The target was a polyprotein from Mycena metata, possibly just one domain of it, with this sequence: MKRQVHLRKSSRKKTRPSRRKEDIYPLTAYITINGHRAFTLFDTGCTTDSCSPDFARVANLKVHEITEPVVLQLGTAGSRSKINFGTETRIAYDSLESSEYLDVVNLDRYDAVFGTKYMRKHGISCDLWRNVIRIKGKAAPTLTVLEETVEVERRNAARRAE

The starting design was a 94-residue minibinder: DDLLIIDEKGNLIFIDPNGEPILVSPSESSEEFEKQIIKAIVYFLLYFEKLSDEEARRYYREFIRFMKRNGVSDELIRAFRRLFRIYREEREQQ

A model of the two together, with the target as the first chain:
């Protein structure tokens, strides 16, 4: 049985405080995956590295079905994804080149998500104060808020065209 | 077909995916004008794959000139230059 929660509400509605884009945008970068540019989120709340099925197709990744599907939560709270597919591919980012395993899972906004596995493996830190991704302390290419805004809106426009 | 035109009054006209013209006028408020510039950049990059290298460079130069003439922020201009370079370099590698 679901427990009912009662909220204490005031008698008057209030306007949600405005939020500046530079305060709410996560850290993103373009990463090269199998020679193709991927719009990529760096997410410290994600325990796996992943790419979208659409990107896997565009980048010609060799995708395989895994024998024991897992359920993974991508982020703090929200959607859960059943992981049925994976791929192993070459990834290049700034000074880094490596073979990485990616789960293939639906992603709404990004081509790829790098989680704690990739970041710990390569000494990556997320500097939200300076809006920069660092590899072993050195600044790496990071999208600015404006560049990310343009990329997100471009992707939204592409979806609406069909 | 031209996807981006600077008219004689100094307005930028951009054709959206449905064939509808989008007018970007410097006479708009500063905030609205920059929103329209971002939208135009979005559509330029969306159509980039359909442009020849010569067309893309021509429209890029016209767009940069328009933004500088009309006082668009240096931050936004730098963002567009960086994104354009990234898109061109990806095409050249393929």

The site centred on a target helix running through Leu146, Glu147, Val150, Glu153, Arg154 and Ala157, flanked by Tyr30 and Arg37 on nearby strands. The binder met it with its first and third helices. All structures and outcomes here were computed, with each verdict on binding drawn from a predicted interface and none from measurement. At each step, one or more swaps were made in the template, the best design up to that point, and the variant was compared with it.

## Step 1: L83A

The swap L83A was strongly disfavored by the calculation. In the template, Leu83 on the binder's third helix lay against the target's Tyr30, Glu147 and Val150, spanning the strand and helix parts of the site. With alanine there, the model found no reliable placement for the binder. A lone methyl group probably left too much of that space empty, and the leucine was kept.

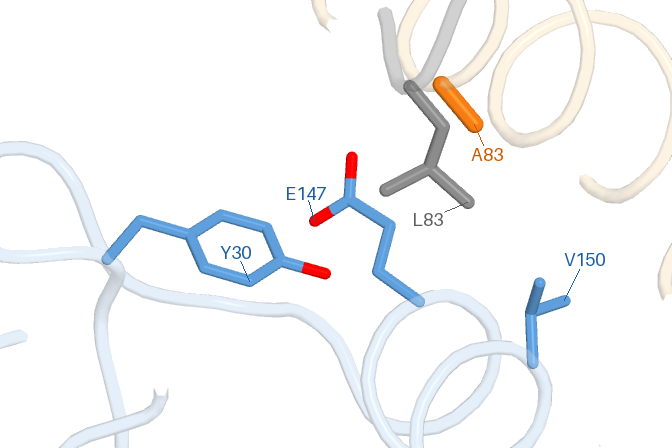
L83A is shown near the target's Tyr30, Glu147 and Val150, with the old side chain in gray, the new one in orange and target residues in blue. These views use one predicted model apiece and draw its polar contacts as dashes; the text follows the consensus of the predictions, so the two can differ.

## Step 2: I38Y

I38Y scored far below the template. Ile38, on the binder's first helix, had only grazed the target's Leu146, Val150 and Glu153, yet the tyrosine variant had no convincing bound arrangement. The light contact apparently did not mean that there was room for a long, rigid aromatic side chain. Isoleucine stayed.

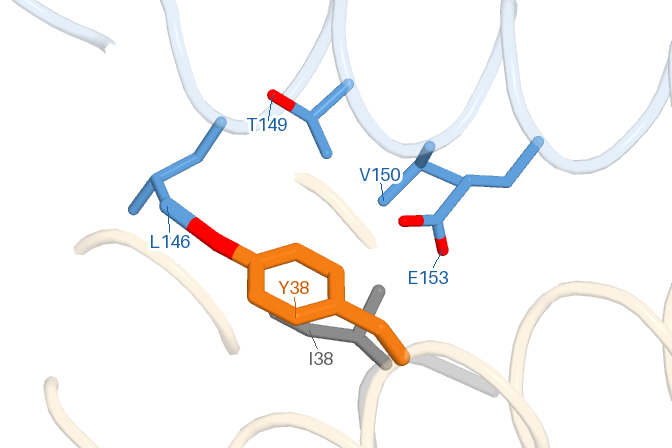
I38Y is shown beside the target's Leu146, Thr149, Val150 and Glu153.

## Step 3: A79H

With A79H, the binder was much less likely to bind, by the model. Ala79 on the third helix had rested against the target's Glu147. Histidine can pair with a carboxylate, but here the complex could no longer be predicted with confidence. The likeliest reading was that the helices approached too closely to admit a ring, and the swap was dropped.

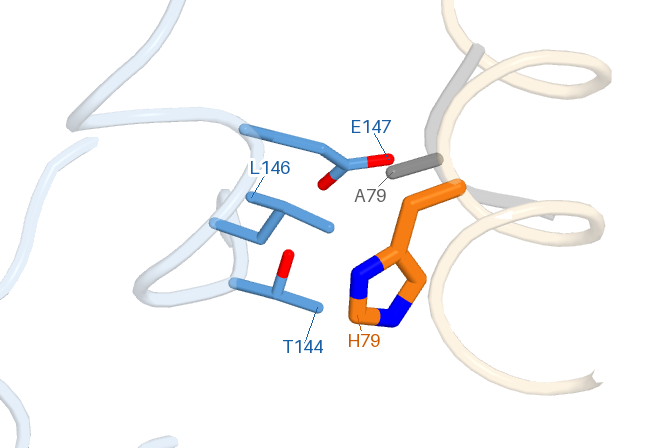
A79H appears with the target's Thr144, Leu146 and Glu147.

## Step 4: Y87F and E90R

Together, Y87F and E90R were predicted to destabilize the complex severely. On the binder's third helix, Tyr87 had leaned on the target's Arg37 and Arg154 and hydrogen-bonded to Glu151 and Arg154. The binder's Glu90 had lain along Arg37, forming a salt bridge with its side chain and a hydrogen bond to its backbone.

The variant gave no dependable pose. Removing a hydroxyl and placing a positive charge beside an arginine could each have hurt, but their effects could not be separated. Neither swap was kept.

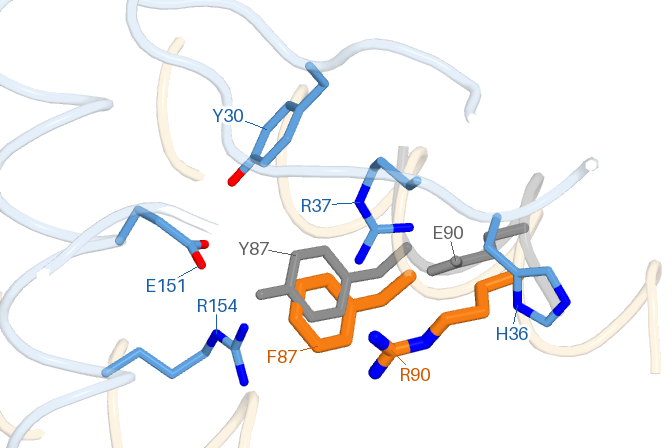
Y87F and E90R are drawn among the target's Tyr30, His36, Arg37, Glu151 and Arg154.

## Step 5: L46M

L46M scored about level with the template. Leu46, on the binder's first helix, had covered the target's Ala157 and Ala158. Methionine preserved that coverage and also reached Arg154, while the binder's Tyr87 stopped lying against that arginine. This shallow patch seemed to accept either nonpolar side chain, and the template was unchanged.

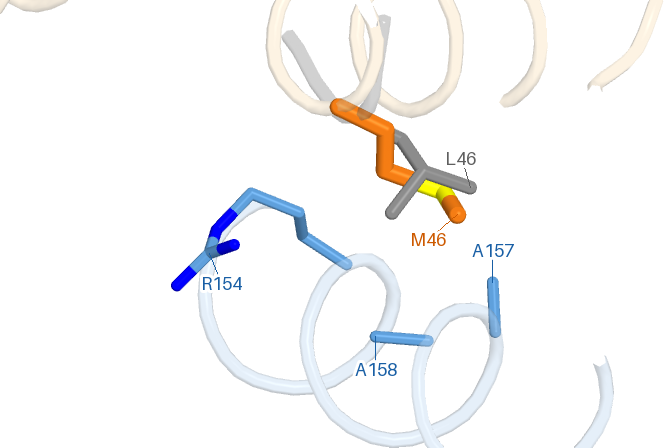
L46M is shown with the target's Arg154, Ala157 and Ala158.

## Step 6: V42F

The calculation weighed heavily against V42F. The binder's Val42 had sat on the first helix directly opposite the target's Val150, Glu153 and Arg154, touching all of them. Phenylalanine left the binder without a credible docked position, plausibly because its ring would have forced the helices apart. The swap was discarded.

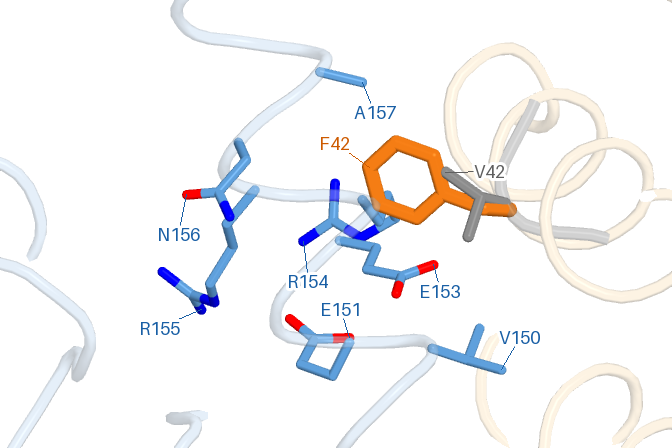
The V42F variant is laid onto the earlier design's pose, near target residues including Val150, Glu153 and Arg154.

## Step 7: V42E and L45D

The pair V42E and L45D fell far below the template. Both positions were on the binder's first helix, where Val42 pressed against the target and Leu45 only brushed its Val150 and Arg154. No trustworthy complex emerged with the acids in place. Although Arg154 offered a possible partner, the carboxylates would also have faced the nonpolar Val150, and Glu42 would have been near the target's Glu153. Burial or repulsion of charge could explain the result, though neither swap could be blamed alone. Both were set aside.

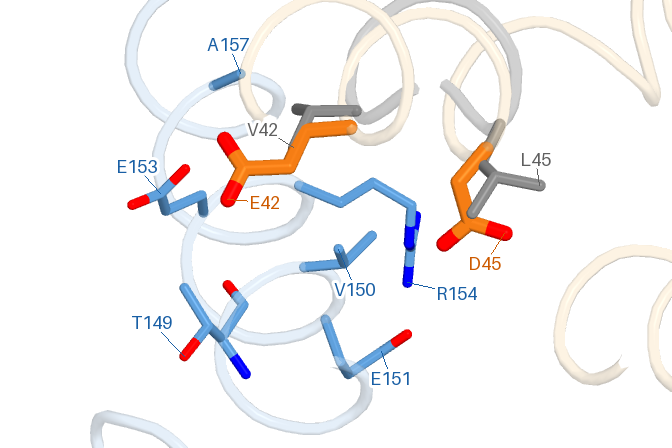
The V42E and L45D variant is laid onto the earlier design's pose, near target residues including Val150, Glu153 and Arg154.

## Step 8: Y87D

Y87D was predicted to stabilize the complex. Where the binder's tyrosine had offered ring contacts and hydrogen bonds, aspartate formed salt bridges with the target's Arg37 and Arg154. Elsewhere, the binder's Leu45 settled against Arg154 and its Ile86 against Arg37, while its Leu46 lost touch with Ala158. A negative charge between the arginines appeared to suit this spot better than an aromatic ring. The variant became the template.

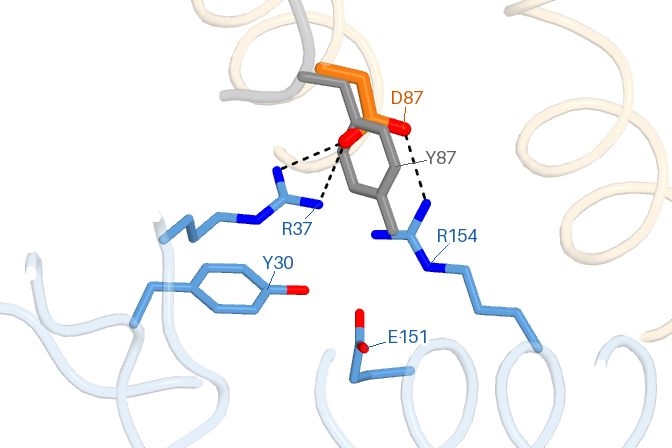
Y87D is shown with the target's Tyr30, Arg37, Glu151 and Arg154.

## Step 9: N18G and I86R

Combining N18G with I86R made binding much less likely, by the model. Position 18, in a binder loop, had no lasting contact with the target before or after. On the third helix, Ile86 had touched the target's Tyr30 and Arg37, whereas arginine kept Tyr30 and formed a salt bridge to Glu147.

Meanwhile the binder's Leu83 lost contact with Glu147, and its Arg82 lost a hydrogen bond that it had made in the template to the backbone of the target's Thr142. The new arginine may have disturbed its neighbors, although the glycine could also have affected the fold. Neither swap went forward.

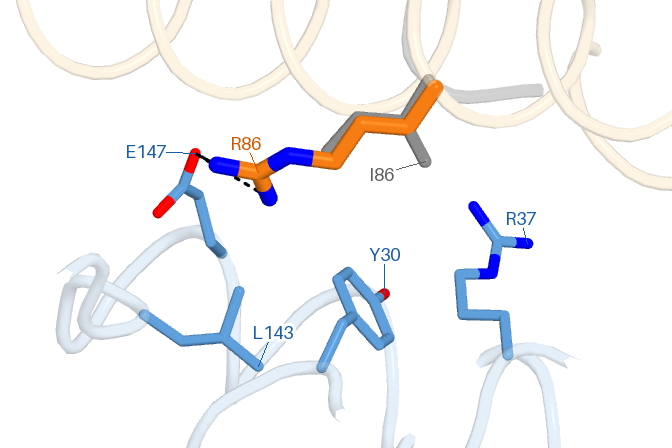
I86R appears beside the target's Tyr30, Arg37, Leu143 and Glu147.

## Step 10: P17L

P17L was favored by the calculation. Neither proline nor leucine at this binder loop position made a persistent contact with the target in this comparison, so the contacts did not explain the gain. Leu17 joined Asp87 in the template.

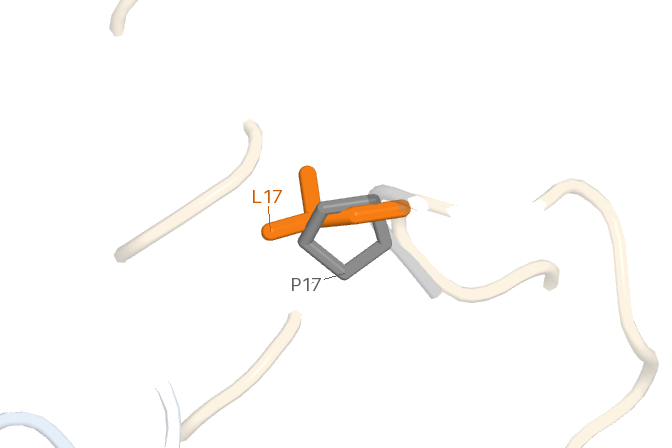
P17L is shown with no target residue close enough to be drawn.

## Step 11: E75I

E75I scored below the template. Glu75, near the start of the binder's third helix, had lain against the target's Leu146, and isoleucine did the same. The contacts offered no reason for the loss, though a beta-branched, nonpolar residue may have suited this end of the helix less well. Glutamate was retained.

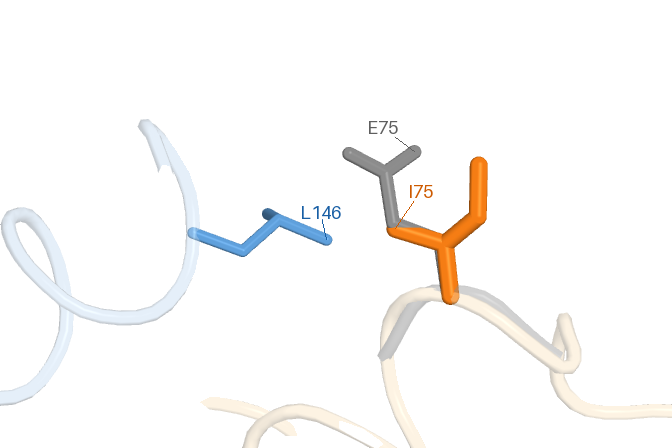
E75I is drawn next to the target's Leu146.

## Step 12: L83V and E90A

A large destabilization was predicted for L83V with E90A. At binder position 83, valine still touched the target's Glu147 but no longer reached Tyr30 or Val150. At position 90, alanine gave up the glutamate's contact and salt bridge with the target's Arg37. The first helix also loosened, as the binder's Val42 parted from Val150 and its Leu45 from Arg154.

The result agreed with the earlier sign that position 83 needed leucine's reach, but the loss at position 90 may have contributed. The template stood.

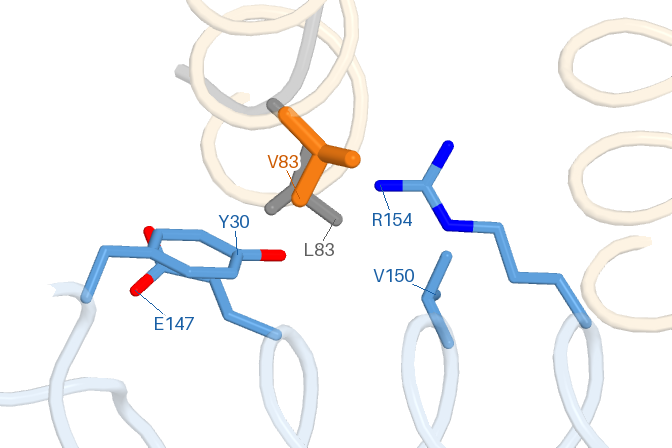
L83V is shown with the target's Tyr30, Glu147, Val150 and Arg154.

## Step 13: V42G and Q93R

V42G and Q93R together scored above the template. Glycine at binder position 42 only skimmed the target's Val150, Glu153 and Arg154, but its neighbors gained contacts. The binder's Ile38 came to rest on Thr149 and Val150, and its Tyr43 hydrogen-bonded to Arg160.

At the end of the third helix, Gln93 had made no regular contact, whereas arginine hydrogen-bonded to the backbone of the target's Gly35. The binder's Glu90 lost its side-chain contact and salt bridge with Arg37, so that pairing was evidently dispensable here.

Removing the valine may have let the first helix settle closer, consistent with the poor showing of larger residues at that position. Neither swap was tested alone, so the credit could not be divided, and both entered the template.

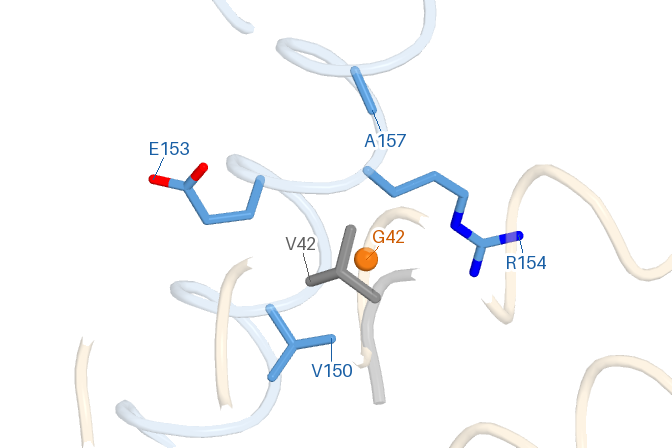
V42G is shown opposite the target's Val150, Glu153, Arg154 and Ala157.

## Step 14: L12F and I86L

The calculation was essentially indifferent to L12F with I86L. Position 12, on the binder's second strand, stayed clear of the target with either residue. Leucine at binder position 86 met the target's Tyr30 as isoleucine had, and the binder's Glu90 regained contact with Arg37, including a hydrogen bond to its backbone. Either aliphatic side chain seemed adequate against the tyrosine ring, and the template was left as it was.

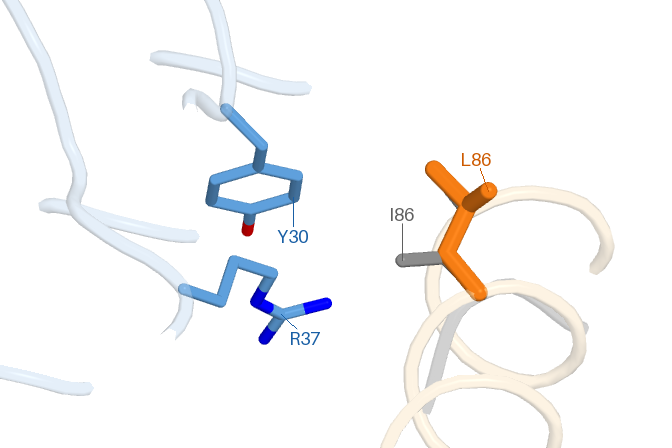
I86L appears with the target's Tyr30 and Arg37.

## Step 15: R82M

The model judged R82M less likely to bind. Arg82, on the binder's third helix, had lain along the target's Glu147, formed a salt bridge with it and hydrogen-bonded to the backbone of Thr142. Methionine preserved only the side-chain contact with Glu147. The binder's Lys39 also came close to the like-charged Arg160 of the target. The arginine's polar tip thus seemed to matter as well as its length, and it was kept.

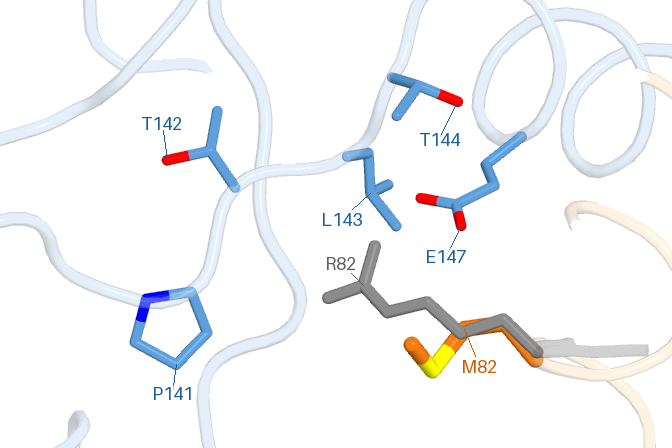
R82M is drawn beside the target's Pro141, Thr142, Leu143, Thr144 and Glu147.

## Step 16: D87E

D87E left the predicted stability about the same. Glutamate at binder position 87 maintained the salt bridges with the target's Arg37 and Arg154, although the binder's Ala79 slipped away from Glu147. The flexible arginines could presumably accommodate either acid, suggesting that charge mattered more than length. Aspartate remained.

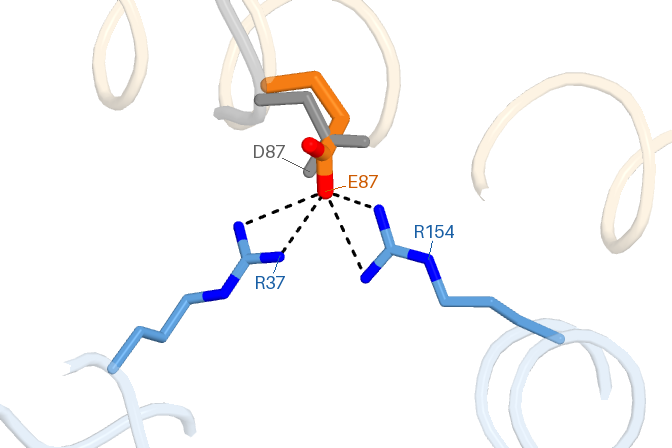
D87E is shown with the target's Arg37 and Arg154.

## The resulting design

The best design was the template from step 13, which carried P17L, V42G, Y87D and Q93R: DDLLIIDEKGNLIFIDLNGEPILVSPSESSEEFEKQIIKAIGYFLLYFEKLSDEEARRYYREFIRFMKRNGVSDELIRAFRRLFRIDREERERQ

It scored far above the starting design, and its interface was predicted with confidence. In that model, the binder's Leu17 touched the target's Ala161, a contact not seen when the swap was first made.

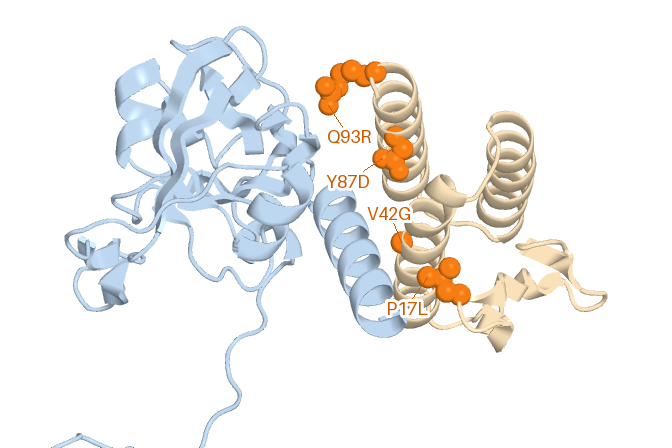
The whole final complex is shown with the target in pale blue, the binder in pale orange and the side chains that differ from the start as orange spheres.

## What the target wanted from a binder

The predictions favored a close nonpolar fit along the target helix, with complementary charges on either side. On the binder's third helix, this meant leucine at 83 to span the target's Tyr30, Glu147 and Val150, arginine at 82 for Glu147 and the Thr142 backbone, and either acid at 87 for Arg37 and Arg154. Alanine suited position 79, isoleucine or leucine served at 86, and glutamate was preferred to isoleucine at 75.

On the binder's first helix, the predictions favored isoleucine over tyrosine at 38 and accepted leucine or methionine at 46, with Ile41 and Leu45 completing the nonpolar face. Glycine at 42 and arginine at 93 were favored as a pair, and leucine was preferred to proline at loop position 17.

The changes to avoid, by the model, were rings at binder positions 38, 42 and 79, a shorter side chain at 83, and loss of the charge at 82. Acids at 42 and 45, and arginine at 86 or 90, also belonged to strongly disfavored variants, although each was seen only alongside another swap.